The target is an N-acetyltransferase from Actinomycetes.

Target sequence: MEQGEPVELDVRDDPSRFRYEGCVGPDLAGFIQYAGMQGARVFIHTEVDPAFEGKGVGGRLVQGSLDDLRARGLGVVPRCPFVKSWIERHPEYADLVREG

Starting minibinder sequence: LRYEFERNEDDIVTIRVYEDGADEPALEMGLDMKPDDPRLRERALAFIERAQAGGDFDDDFWREFERFLRRNGYSEAVLRQLRRLR

Predicted structure:
């Protein structure tokens, strides 16, 4: 399996649903549910659709979400264990972590 | 703390938490009220509508709400975050 995933994942914020969504074309492959705080997002829960398991969707979703937060000057409070573990393995994102 | 519940057009229930005297929420959280079973979704929305009408957010309310959500398949991560709002 090549570095990254074999399919293109489009990661976007959906603030009306309080989540970042990762889509493969028209299909929702996964999401990170969050709560809003002033200056940060609390990442609560991550789901990957079983149809998209084993394709690197989770990691791509975390990375894309955190890149968007950084671009907007926002931090993250990683209450989701998947996201917390991902950040521990990618310390270049550690500066985004806030208390919360 | 003050709490507001609002249901939007996508059946997301927003819970807003305000500190004393604040006119902006300190925290906002959305609950997607779309369980796989349409009957369970309808019951969840009805419960939220009653909560909005009642407005009393004591310990009994939060206990009943958490029990309702657990019975309807919401993740323990969501339930833990709700407990932190109190």

All structures and binding outcomes described here were predicted by computation, and none was measured.

## Variant 1: G30A

Gly30, in the binder's third strand, made a backbone hydrogen bond to the target's Gln33. Replacing it with alanine was predicted to weaken binding greatly, and the variant could not be placed reliably on the target. Even a methyl group may be too much where the two chains approach so closely. The starting design remained the parent.

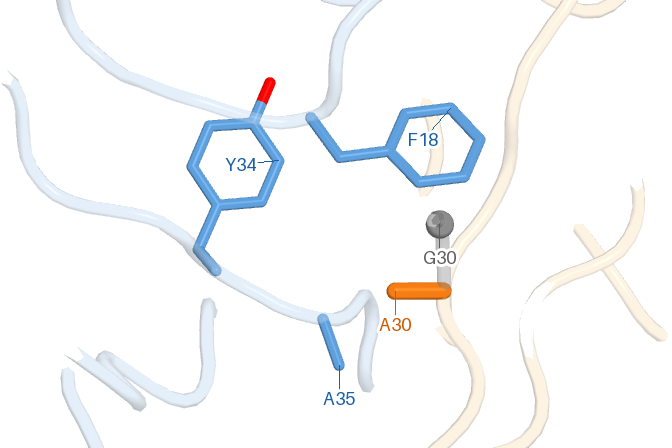
G30A near the target's Phe18, Tyr34 and Ala35, with the old side chain in gray, the new one in orange and target residues in blue. In every panel, a dashed line is a polar contact in that particular model; the discussion ignores those that don't recur across predictions.

## Variant 2: E24D + P25D

The binder's loop residues Glu24 and Pro25 both grazed the target's Gln38. With aspartate at each position, the design underperformed in silico and was dropped. Its pose was uncertain, but losing proline's rigidity or placing two short acidic side chains together may have unsettled the approach to the third strand.

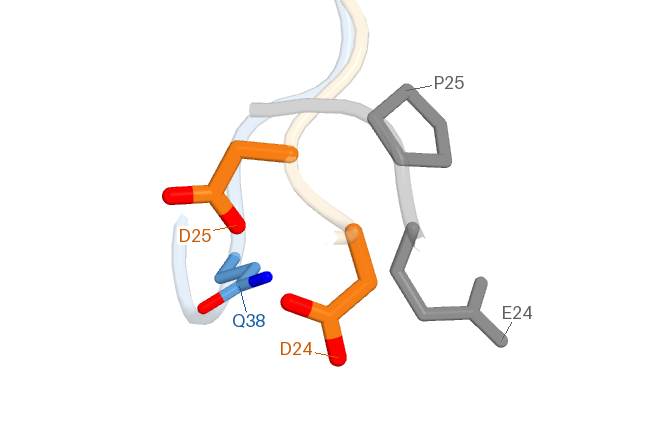
E24D + P25D, laid onto the parent's pose, beside the target's Gln38.

## Variant 3: L27A + D32E

Leu27, in the binder's third strand, lightly touched the target's Ala35, Gly36, Met37 and Val42, while Asp32, in the following loop, had no steady partner. The pair of replacements was predicted to bind better and became the parent.

Ala27 kept only faint contact with the target's Gly36 and Met37. Glu32 formed a salt bridge with the target's Arg19, and the binder's Gln81 gained packing against the target's Ala35. Glutamate's extra carbon probably brought the charge within reach, and the smaller residue at 27 may have let the binder's third helix settle closer. Neither replacement was tested alone.

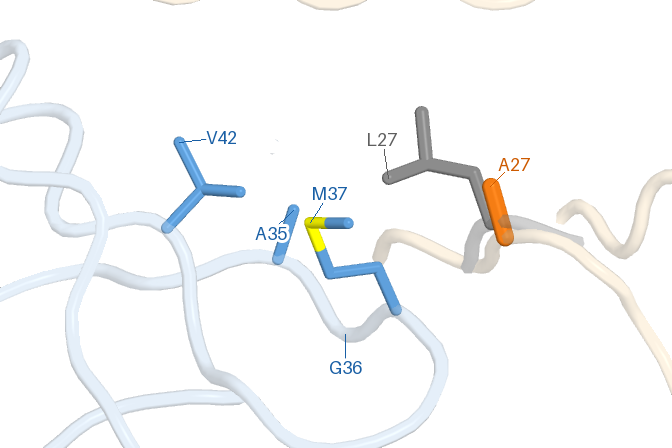
L27A facing the target's Ala35, Gly36, Met37 and Val42.

## Variant 4: A27I + E28D

The binder's Ala27 brushed the target's Gly36 and Met37. Its neighbor Glu28 packed against the target's Phe18 and Gly36 and shared a backbone hydrogen bond with Gly36. Predicted binding was about the same after the two replacements, so the parent stayed.

Ile27 packed against the target's Ala35 and Met37. Asp28 kept the Phe18 contact and the backbone pairing, and traded its packing on Gly36 for another hydrogen bond to that residue's backbone. However, the binder's Gln81 lost its contact with Ala35, so gains and losses may have canceled.

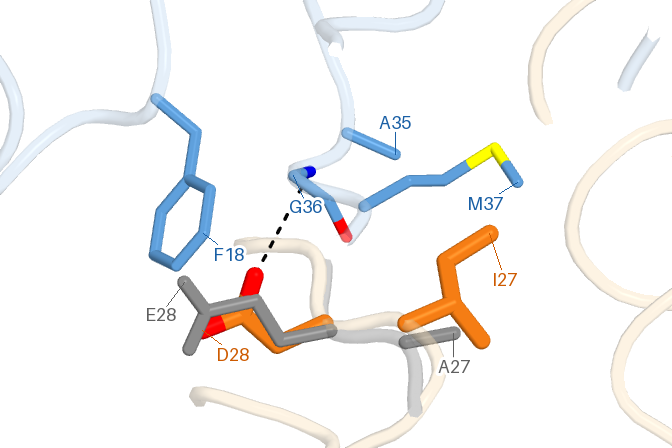
A27I + E28D with the target's Phe18, Ala35, Gly36 and Met37.

## Variant 5: I12Q + G30W

Ile12, in the binder's second strand, rested against the target's Arg17, and Gly30 lay in light contact with the target's Phe18 and Gln33. The calculation strongly disfavored this variant, which had no dependable docked arrangement and was set aside. If alanine crowded position 30, tryptophan would plausibly crowd it too, though the loss of a hydrophobic contact at 12 could also have contributed.

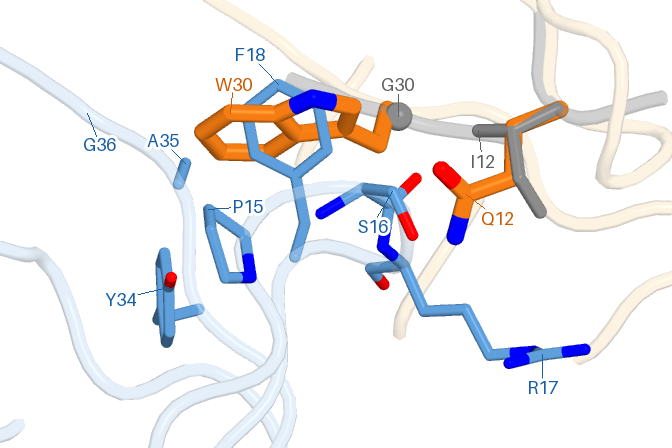
I12Q + G30W, laid onto the parent's pose, among the target's Pro15 to Phe18 and Tyr34 to Gly36.

## Variant 6: E28L + Q81D

The binder's Glu28 lay against the target's Phe18 and Gly36 and paired with the Gly36 backbone. Gln81, in the binder's third helix, packed against the target's Ala35 and Ile44. Replacing both was predicted to make binding much worse, and the parent was kept.

No trustworthy pose emerged. Aspartate is short, charged and a poor helix former, so it probably suited that nonpolar patch badly, but its effect could not be separated from that of Leu28.

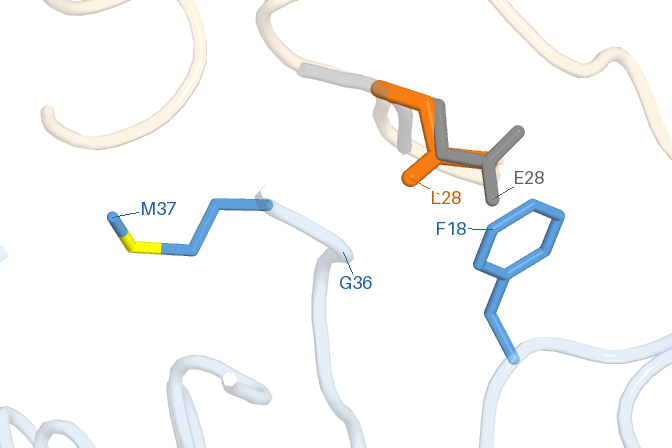
E28L, laid onto the parent's pose, near the target's Phe18, Gly36 and Met37.

## Variant 7: I12N + M29Q

The binder's Ile12 packed against the target's Arg17, and Met29, in the third strand, against the target's Ala35. This variant underperformed by a wide margin in silico and was discarded, its position on the target unresolved. Both replacements put polar amides in place of hydrophobic side chains, and burying such groups without hydrogen-bond partners is a likely cost.

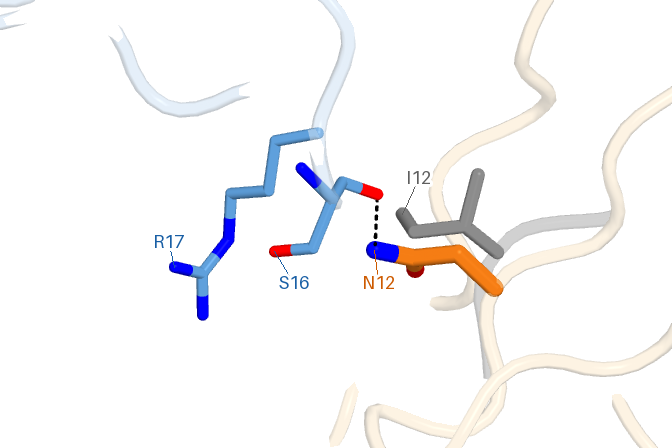
I12N beside the target's Ser16 and Arg17.

## Variant 8: T14I + Q81R

Thr14, in the binder's second strand, sat against the target's Phe18, while the binder's Gln81 covered the target's Ala35 and Ile44. The variant was predicted to bind worse and was not kept. The model was too uncertain to assign new contacts. Arg81 may have brought an unwelcome charge to a nonpolar patch near the target's Arg79, although Ile14 could share the responsibility.

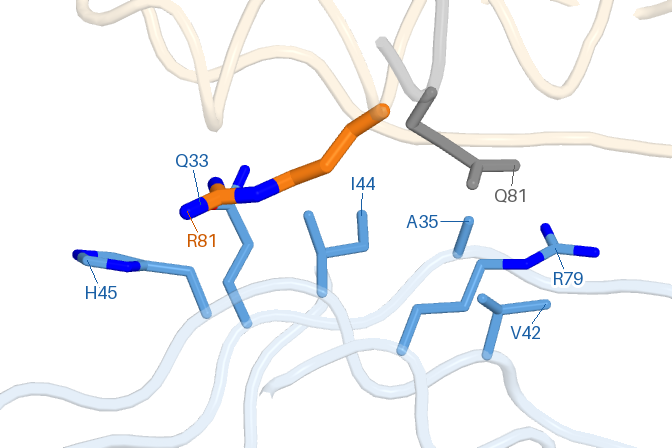
Q81R, laid onto the parent's pose, with the target's Gln33, Ala35, Val42, Ile44, His45 and Arg79.

## Variant 9: E24N + A77S

The binder's Glu24 only skimmed the target's Gln38, and Ala77, in the third helix, did the same with the target's Ile44 and His45. The calculation found little difference from the parent, which was retained. Asn24 had no steady contact, and Ser77 still grazed Ile44. Both positions seemed peripheral enough to accept modest polar replacements.

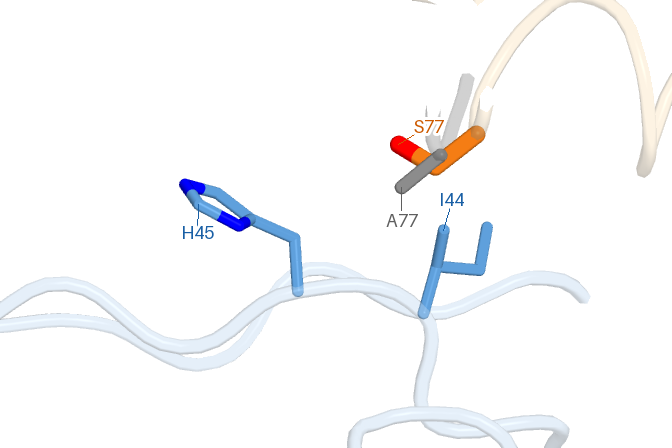
A77S near the target's Ile44 and His45.

## Variant 10: M29Y

The binder's Met29 packed against the target's Ala35. Tyrosine here was predicted to weaken binding sharply and was rejected, with no well-defined complex to inspect. A rigid ring ending in a hydroxyl probably fitted this nonpolar contact less well than flexible methionine.

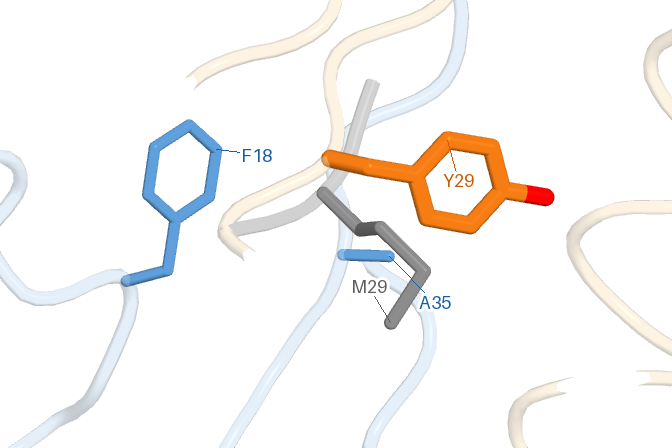
M29Y beside the target's Phe18 and Ala35.

## Variant 11: F47M

Phe47, in the binder's first helix, had no steady contact with the target. The calculation favored methionine, and the variant became the parent. Met47 made no steady contact either, so the interface did not explain the gain. A change in the binder's internal packing is one possibility.

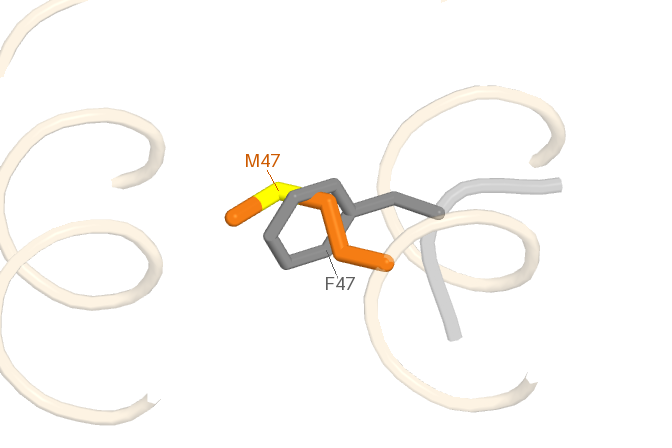
F47M, with no target residue close enough to be drawn.

## Variant 12: D10V + M29F

Asp10, in the binder's loop between its first two strands, hydrogen-bonded to the target's Ser16 and both packed against and formed a salt bridge with Arg17. The binder's Met29 rested on the target's Ala35. The new pair was predicted to bind worse and was not carried forward.

Val10 packed against Ser16 and Arg17 but could make neither polar interaction. Phe29 contacted the target's Ala35 and Ile44, and the binder's Ile12 gained contact with the target's Phe18. The added packing apparently did not repay the lost polar bonds, though the ring at 29 may itself have been a burden.

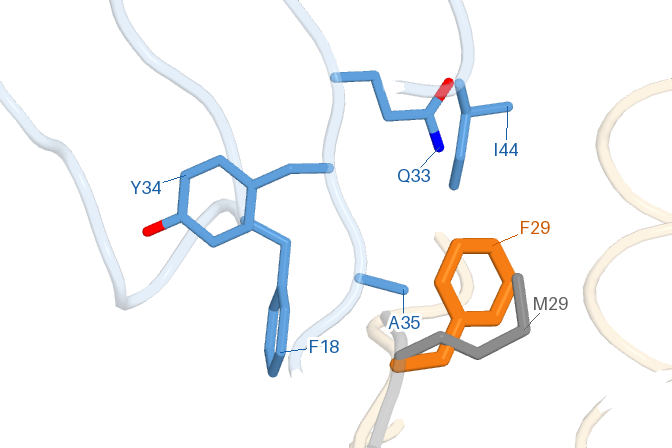
M29F among the target's Phe18, Gln33, Tyr34, Ala35 and Ile44.

## Variant 13: Q81H

The binder's Gln81 lay against the target's Ala35 and Ile44. Histidine in its place underperformed in silico, leaving the parent unchanged. His81 kept both contacts and added the target's Val42, but elsewhere the binder's Asp10 lost its packing and salt bridge with the target's Arg17. The stiffer ring may have shifted the binder enough to trade a distant charge pair for local packing.

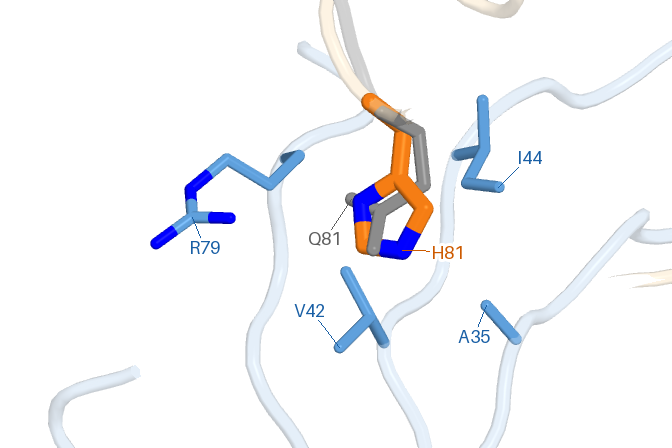
Q81H with the target's Ala35, Val42, Ile44 and Arg79.

## Variant 14: R7L + Y74T

Neither Arg7, in the binder's first strand, nor Tyr74, in the loop before its third helix, touched the target steadily. Together the replacements were predicted to strengthen binding, and this variant became the parent. Leu7 and Thr74 also lacked steady target contacts, so any benefit was presumably indirect and could not be assigned to either one.

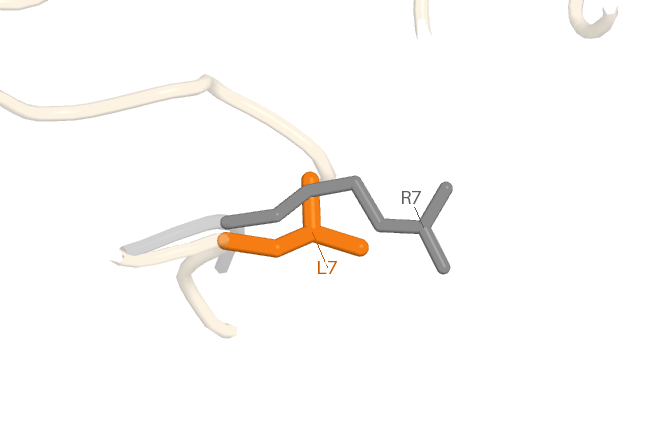
R7L, with no target residue near enough to be shown.

## Variant 15: A27L + A77R

The binder's Ala27 lightly touched the target's Gly36 and Met37, and Ala77 lightly touched the target's Ile44. Restoring leucine at 27 alongside arginine at 77 was heavily disfavored by the calculation, and the parent stayed.

Leu27 only grazed the target's Ala35, Gly36 and Met37. Arg77 packed against the target's Pro81, and the binder's Ile12 gained contact with the target's Arg17. Meanwhile, the binder's Glu28 lost its packing on Gly36, and Gln81 lost Ala35. That last contact had also been absent with the original leucine and with isoleucine at 27, suggesting that bulk there holds the helix away. Arg77 may have added to the penalty.

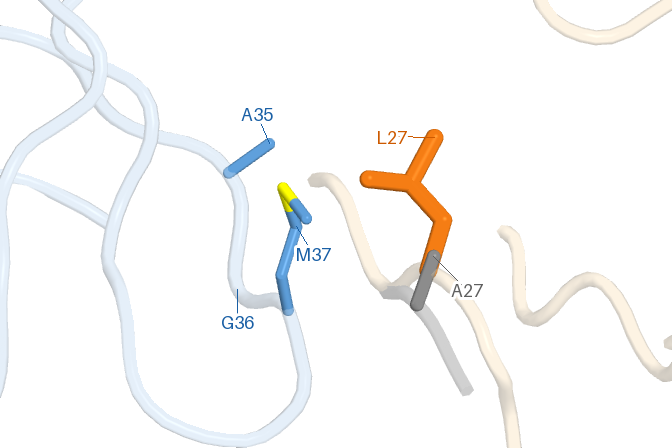
A27L against the target's Ala35, Gly36 and Met37.

## Variant 16: A77F

The binder's Ala77 made marginal contact with the target's Ile44. Phenylalanine left predicted binding essentially unchanged and was not adopted. Phe77 packed against the target's His45, so there appeared to be room for a ring at this edge, but little to gain from it.

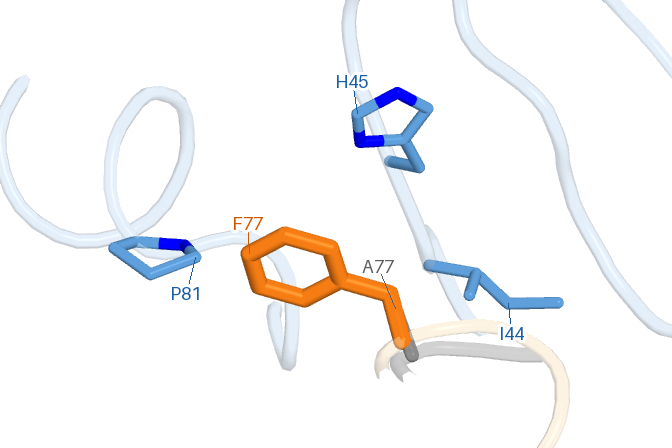
A77F near the target's Ile44, His45 and Pro81.

## The resulting design

Variant 14 was the best overall, carrying R7L + L27A + D32E + F47M + Y74T. It was predicted to bind far better than the starting design, with a confidently modelled interface.

Final sequence: LRYEFELNEDDIVTIRVYEDGADEPAAEMGLEMKPDDPRLRERALAMIERAQAGGDFDDDFWREFERFLRRNGTSEAVLRQLRRLR

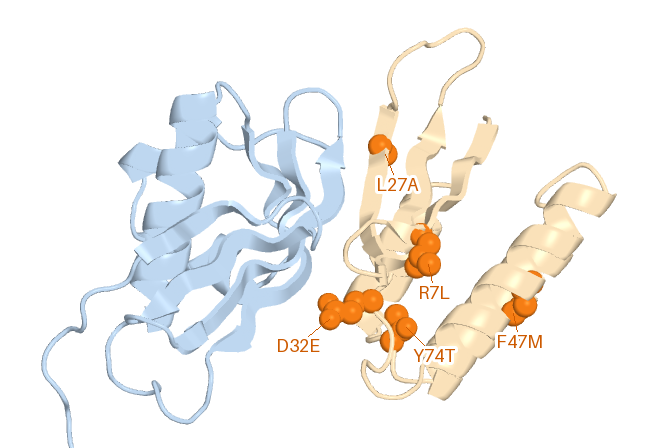
The whole final complex, with the target in pale blue, the binder in pale orange and side chains that differ from the start as orange spheres.

## What this target wants

The predictions favored a binder strand paired with the target's backbone, through binder Ala26 to target Gln38 and binder Glu28 to target Gly36. Along that strand they favored glycine at 30, a flexible hydrophobic methionine at 29 against the target's Ala35 and, less certainly, a small residue at 27. The binder's Thr14 and Glu28 covered the target's Phe18, and aspartate at 28 was tolerated in one pairing.

On one flank, the preferred models used polar contacts: binder Asn8 and Asp10 hydrogen-bonded to the target's Ser16, and Asp10 formed a salt bridge with Arg17. On the other, neutral, flexible Gln81 of the binder packed against the target's Ala35, Val42 and Ile44 and hydrogen-bonded to Arg79, which the binder's Arg84 also touched despite their like charges. The salt bridge from binder Glu32 to target Arg19 was not among the final contacts, so it may be dispensable.

The calculations disfavored alanine or tryptophan at binder position 30, tyrosine at 29 and histidine at 81. Variants with a charge at 81, a polar residue at 12 or 29, or no acid at 10 also fared worse, though each carried a second replacement. Extra packing often brought no predicted gain, while replacements away from the interface did, so the predictions favored preserving these contacts and exploring the rest of the binder's fold.